# Substitutions in a minibinder against a LuxR family regulator

The target is a LuxR family transcriptional regulator from Collinsella, possibly a single domain of it.

Target sequence: MVEAAEPTSDERLDAFVVTFELTERERDILEALVASHESVQDIAATLFLSRSTLYRHIASINKKTGAVSRVALINFFWSWTPQD

Starting binder sequence: HASPSNRRDARIIKAIFAPFKIALLSLKQQVEENPTGLSDELLDEIMQAIAMVEVYYEEVERRRPTRRRVRAFWRAVRAIGLVIADLARRVAAQ

The predicted pose of the binder on its target:
Amino acid sequence: MVEAAEPTSDERLDAFVVTFELTERERDILEALVASHESVQDIAATLFLSRSTLYRHIASINKKTGAVSRVALINFFWSWTPQD
Amino acid sequence: HASPSNRRDARIIKAIFAPFKIALLSLKQQVEENPTGLSDELLDEIMQAIAMVEVYYEEVERRRPTRRRVRAFWRAVRAIGLVIADLARRVAAQ
């Protein structure tokens, strides 16, 4: 029916995951990063991860997307559209 | 695909990441030995940089060094090198 609608946050996330070939774990972490401004420590606690493991996952997402920092990653995610 | 020059570049890139990690671990130790009110933020950024080095090092080891990948690896060396330089200045200033 409607073909050219802006994606919801979940639809953006799903398209982003496919486009940049993120794993399911990376998806969960990206979702947490973009939903709040919580510290890495708080996000790790929420996801039941060590900080070390979380840093590794963030680094992997950055590598796949070309982002160079957490802030750059979050900004890129919200400015990105599936058609690009 | 993986030409001799690409394989040579991959070897050099791996050789650069090792001292990058050593430098970051040294900065980590310096912050831990002289804590300030900014130490938690600096440690977070240092640990993020260490993770970036580790992930890229593993990628260089695991993947065939195509021209596209080698270019991406060199960009990562430059970006991480700048991060390390910035962290070093900030640690020295604390």

All structures and binding outcomes here come from computation, and none has been measured.

## E to K at position 59

Q: What's the binding verdict on E to K at position 59?

A: Unfavorable: much weaker predicted binding. In the template, meaning the best design so far, the binder's E59 lies on helix 2 and forms a salt bridge with the target's K63. With lysine, no reliable complex is modelled, plausibly because an attraction gives way to two positive charges side by side. The starting design remains the template.

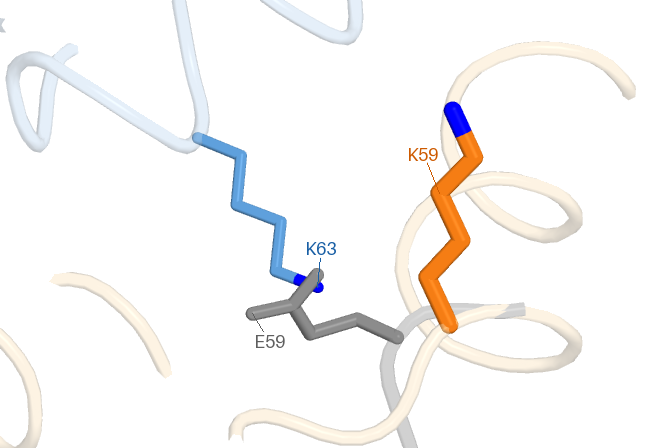
E to K at position 59 beside the target's K63, with the old side chain in gray, the new one in orange and the target residue in blue. Here and below, any dashes link polar atoms that lie close in one sampled model; the discussion ignores those that don't recur across predictions.

## V to A at position 55

Q: Suppose V to A at position 55 were present. Would this design become a poorer binder?

A: Yes, a far poorer one is predicted. The binder's V55, on helix 2, rests against the target's A59 and K63, whereas the alanine variant cannot be placed with confidence. Removing two methyl groups probably leaves a gap in the nonpolar packing. V55 stays.

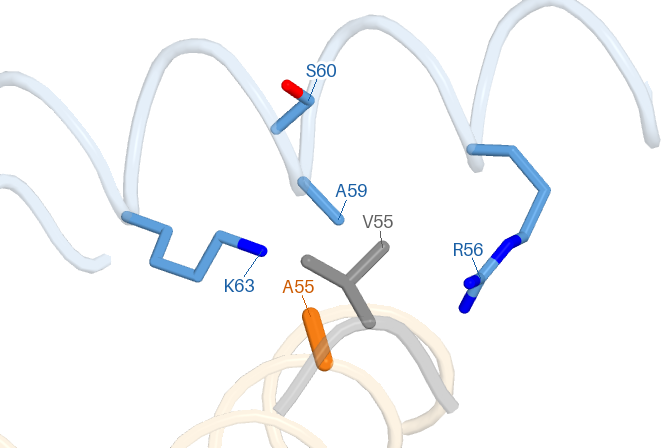
V to A at position 55, with the target's R56, A59, S60 and K63.

## E to N at position 54

Q: In your opinion, does E to N at position 54 push affinity up or down?

A: Down, according to the prediction. The binder's E54, on helix 2, makes a salt bridge with the target's R56. Asparagine, shorter and uncharged, holds no lasting contact with the target, so the missing charge pair is the likely cost. The template keeps E54.

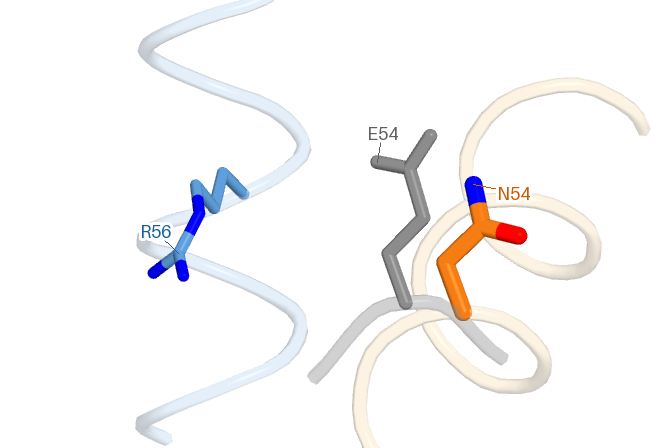
E to N at position 54, with the target's R56.

## E to R at position 58

Q: Can you explain what E to R at position 58 does to binding?

A: It impairs predicted binding. One helical turn beyond E54, the binder's E58 also pairs with the target's R56. Arginine brings a positive charge to that spot, which presumably repels R56, and the variant has no dependable binding mode. E58 is retained.

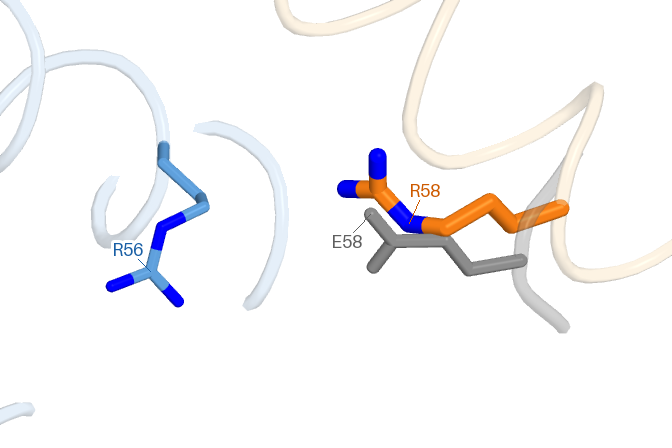
E to R at position 58, with the target's R56.

## F to W at position 73

Q: What's the binding verdict on F to W at position 73?

A: Favorable: stronger predicted binding. Neither ring at this site on the binder's helix 3 touches the target consistently, so contacts do not explain the gain. The larger ring might help the binder's own helices fit together. W73 enters the template.

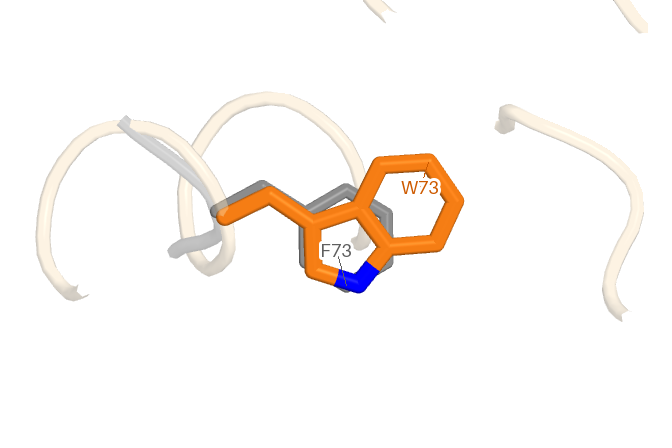
F to W at position 73, with no target residue near enough to draw.

## M to W at position 52

Q: Suppose M to W at position 52 were present. Would binding suffer?

A: Yes, it is predicted to suffer badly. The binder's M52, on helix 2, nestles against target residues including A59 and N62. With tryptophan, no convincing complex emerges, suggesting that a broad, rigid ring cannot fit where the slender methionine does. The substitution is dropped.

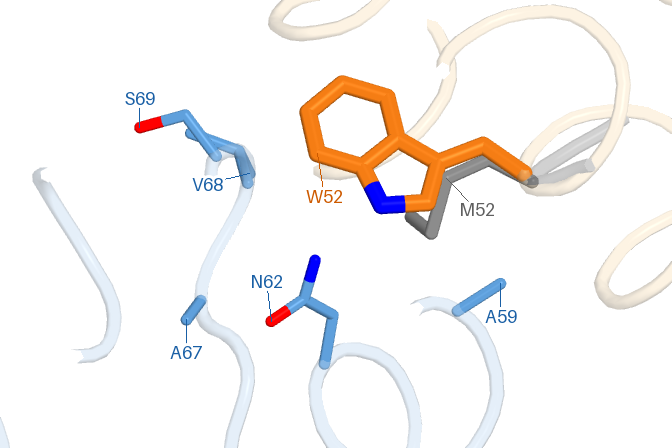
M to W at position 52, with the target's A59, N62, A67, V68 and S69.

## E to F at position 59

Q: Would you say E to F at position 59 moves affinity up or down?

A: Far down, as computed. Phenylalanine cannot reproduce the salt bridge between the binder's E59 and the target's K63, and the variant's placement is uncertain. Since lysine also fares badly here, the negative charge seems to be what matters. E59 stays.

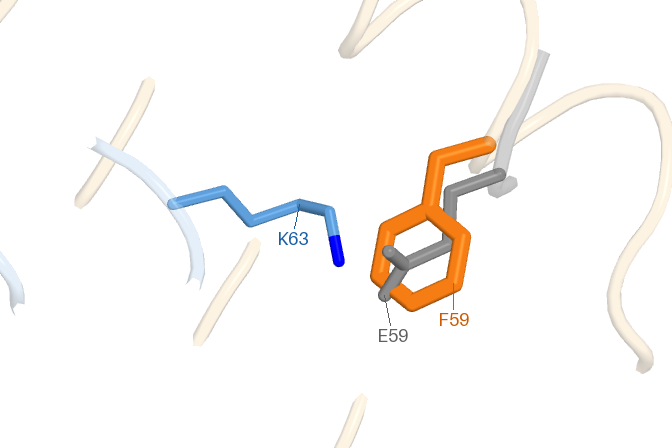
E to F at position 59, with the target's K63.

## A to L at position 51

Q: What does A to L at position 51 do to binding?

A: It severely impairs modelled binding. The binder's A51, on helix 2, sits against the target's Y55 and R56, and the leucine variant finds no trustworthy fit. There is probably little room beyond a methyl group, so a larger side chain would push the helices apart. The template keeps A51.

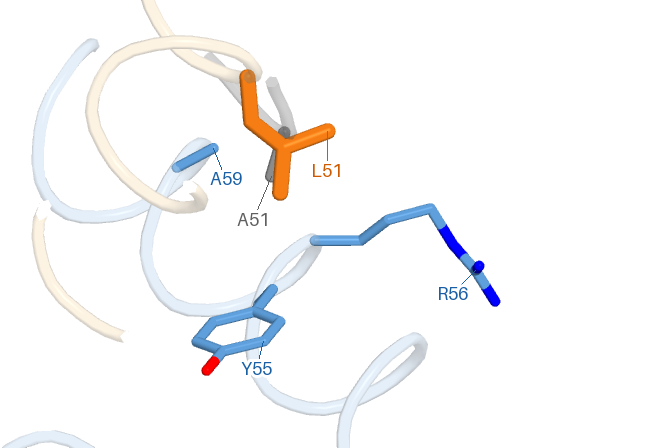
A to L at position 51, with the target's Y55, R56 and A59.

## E to T at position 58

Q: What's the verdict on E to T at position 58?

A: Unfavorable: weaker binding is expected. The salt bridge to the target's R56 disappears, and threonine makes no persistent contact in its place. The binder's A51 also loses touch with that arginine. Simply removing the long acidic side chain appears costly, even without reversing its charge. E58 remains.

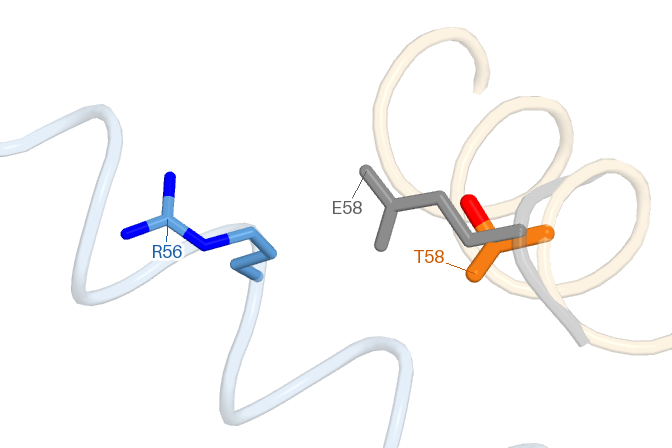
E to T at position 58, with the target's R56.

## Y to Q at position 56

Q: Suppose the design carried Y to Q at position 56. Would it be a poorer binder?

A: Yes, a much poorer one in the prediction. The binder's Y56, on helix 2, lies against the target's K63, which glutamine only grazes. Elsewhere, the binder's Q48 gains contact with the target's I58, but its M52 parts from the target's N62 and its R62 comes near the similarly charged K63. Lost aromatic packing and added repulsion may both contribute. Y56 is kept.

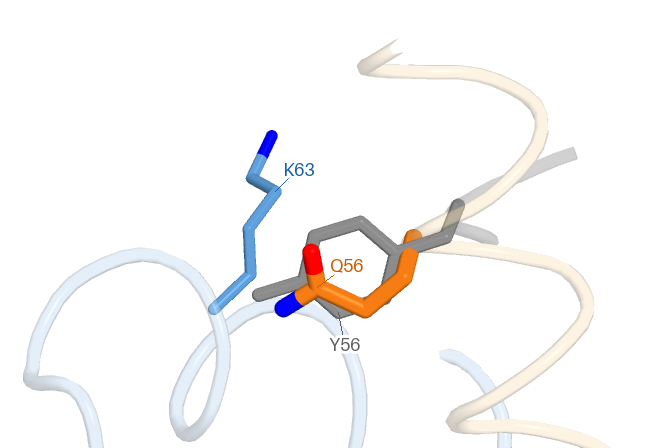
Y to Q at position 56, with the target's K63.

## A to G at position 79

Q: In your view, does A to G at position 79 push affinity up or down?

A: Up, in the model. The binder's A79, on helix 3, leans on the target's V68. Glycine hardly reaches that valine, but the binder's V83 now meets it, while its A51 loses contact with the target's R56. Glycine usually destabilizes a helix, yet here the freed space may let helix 3 sit better. G79 joins W73 in the template.

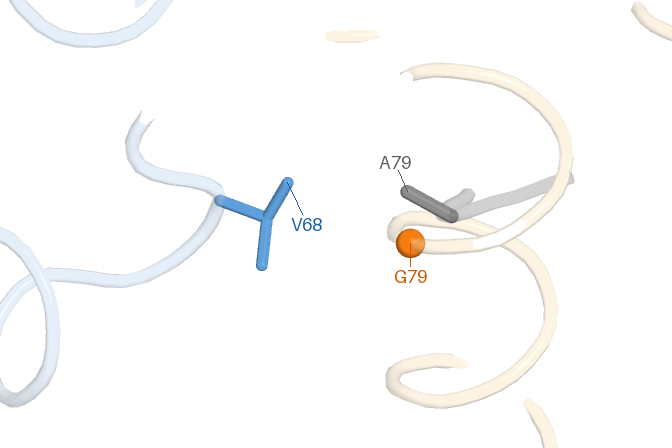
A to G at position 79, with the target's V68.

## R to P at position 64

Q: Can you explain how R to P at position 64 affects binding?

A: It leaves predicted binding about the same. This position lies in a binder loop, where neither residue engages the target steadily. Loops often accommodate proline more easily than helices do, which may explain the tolerance. The template keeps R64.

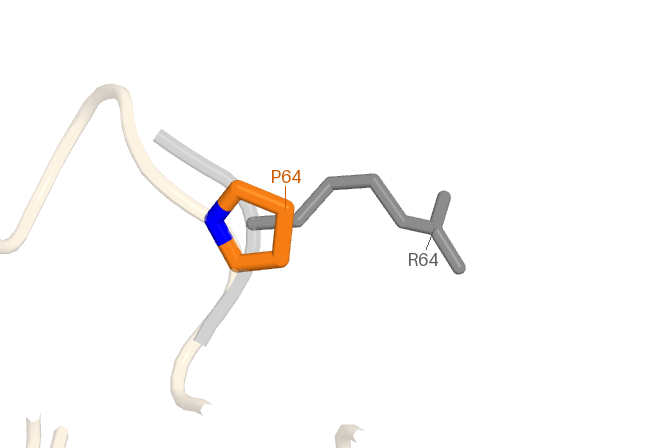
R to P at position 64, with no target residue close enough to show.

## G to N at position 79

Q: What's the binding verdict on G to N at position 79?

A: Unfavorable: weaker computed binding. Asparagine presses on the target's V68, which glycine only brushes, but the binder's M52 and V83 both lose their contacts with that valine. Together with the alanine result, this suggests that a side chain here obstructs more useful packing. G79 stays.

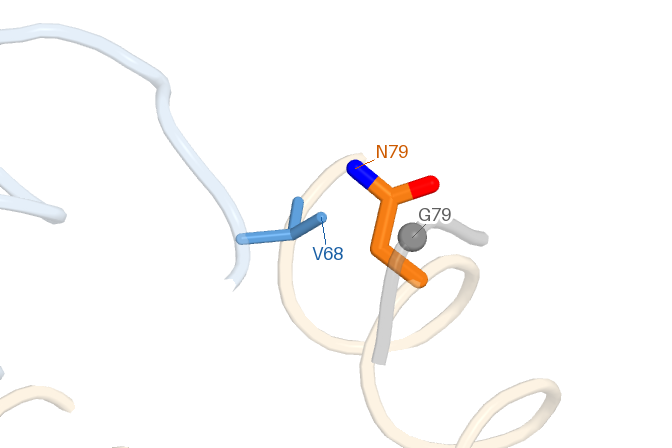
G to N at position 79, with the target's V68.

## I to L at position 80

Q: Suppose I to L at position 80 were present. Would the design bind less well?

A: No, it is expected to bind about as well as before. The binder's I80, on helix 3, only skims the target's V68, and leucine has no regular contact, so there seems to be little to lose. I80 remains in the template.

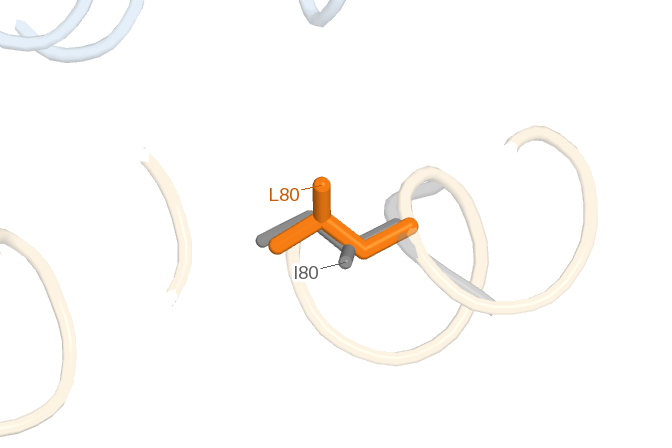
I to L at position 80, with no target residue within drawing range.

## M to V at position 47

Q: Do you think M to V at position 47 sends affinity up or down?

A: Sharply down, by prediction. Both side chains, on the binder's helix 2, contact the target's Y55, but with valine the binder's V83 separates from the target's V68. Valine branches next to the backbone and suits a helix less well than methionine, so it may alter how the whole binder sits. M47 is retained.

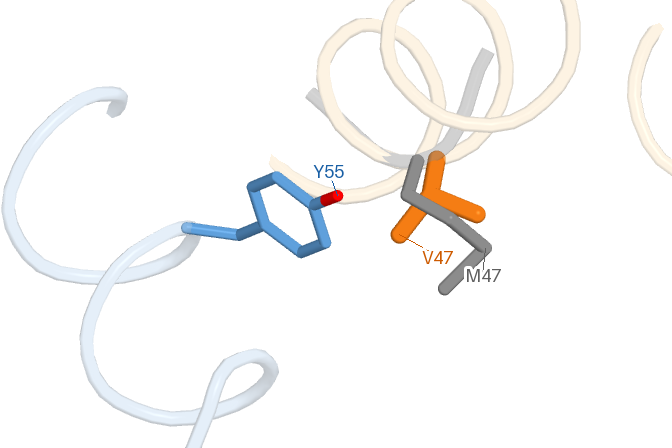
M to V at position 47, with the target's Y55.

## A to L at position 85

Q: What does A to L at position 85 do to binding?

A: It leaves modelled binding essentially unchanged. Neither residue at this site on helix 3 maintains contact with the target. The binder's A51 regains the target's R56 and its D44 slips away from the target's V40, with no evident net effect. The template keeps A85.

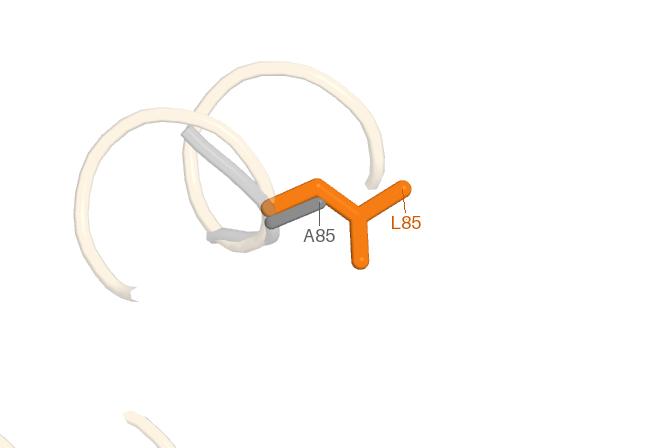
A to L at position 85, with no target residue near enough to appear.

## M to I at position 47

Q: What's the verdict on M to I at position 47?

A: Unfavorable: far weaker predicted binding. Isoleucine keeps methionine's contact with the target's Y55 and adds the target's R51 and S52. The binder's D44 gains a salt bridge to that R51, and its A51 meets the target's R56. However, D44 leaves the target's V40, and the binder's M52 and V83 both leave the target's V68. As with valine, branching near the backbone may shift the binder, and the new contacts apparently do not compensate. M47 stays.

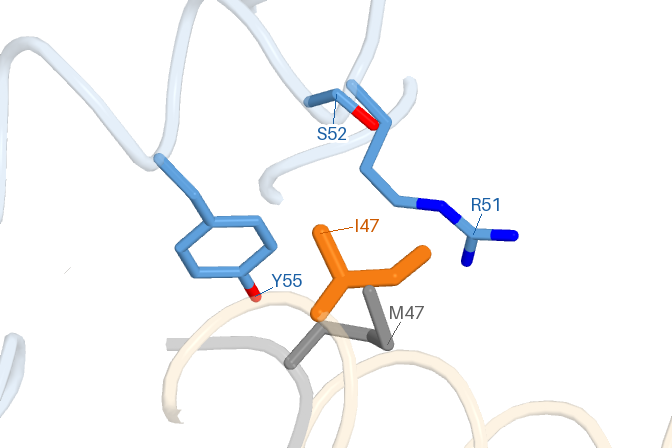
M to I at position 47, with the target's R51, S52 and Y55.

## M to L at position 52

Q: Suppose M to L at position 52 were present. Would this design become a poorer binder?

A: No, a far better one is predicted. Leucine touches the target's A59, N62 and V68, just as methionine does in the template, so the contact partners alone do not explain the gain. Leucine may fill the space more snugly and give up less flexibility on binding, without tryptophan's bulk. L52 is carried forward.

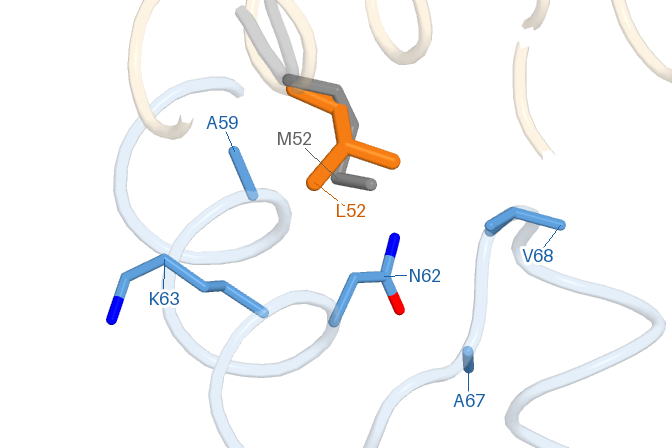
M to L at position 52, with the target's A59, N62, K63, A67 and V68.

## The resulting design

The best design overall combines F to W at position 73, A to G at position 79 and M to L at position 52. It is predicted to bind far better than the start, and its interface is modelled with confidence.

Final binder sequence: HASPSNRRDARIIKAIFAPFKIALLSLKQQVEENPTGLSDELLDEIMQAIALVEVYYEEVERRRPTRRRVRAWWRAVRGIGLVIADLARRVAAQ

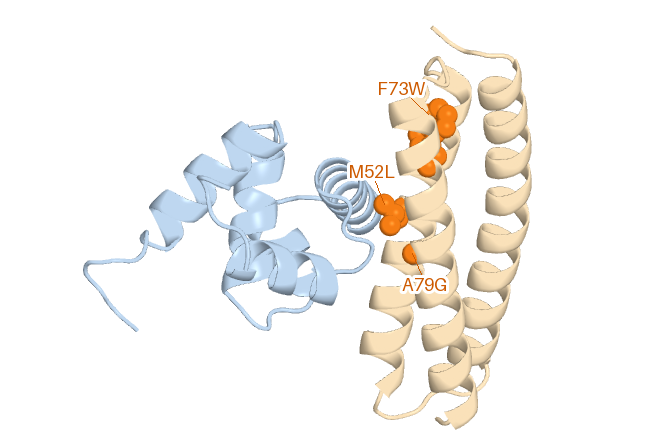
The whole final complex, with the target in pale blue, the binder in pale orange and the side chains that differ from the start as orange spheres.

## What this target wants from a binder

The predictions favor an interface carried by the binder's helix 2, with acidic side chains facing the target's positive charges: E58 for the target's R56 and E59 for its K63. Glutamate is also preferred to asparagine at binder position 54, although its salt bridge is not among the final design's contacts.

They also favor closely sized packing residues along that helix. Unbranched M47 and small A51 meet the target's Y55, and L52 fits against its A59, N62 and V68. The binder's V55 covers the target's R56, A59 and K63, and its aromatic Y56 flanks the same lysine. The binder's D44 hydrogen bonds to the target's Y55 and its Q48 lies against that ring, though no variant tests either.

On helix 3, the predictions prefer glycine at position 79, which appears to let V83 reach the target's V68, and tryptophan at position 73, for reasons the contacts do not reveal. The substitutions tried at binder positions 64, 80 and 85 make little difference.

For predicted affinity, the things to avoid in the binder are losing the negative charge at 54, 58 or 59, adding bulk at 51 or 79, placing a large ring at 52, shrinking V55, trading the Y56 ring for glutamine, and branching next to the backbone at 47.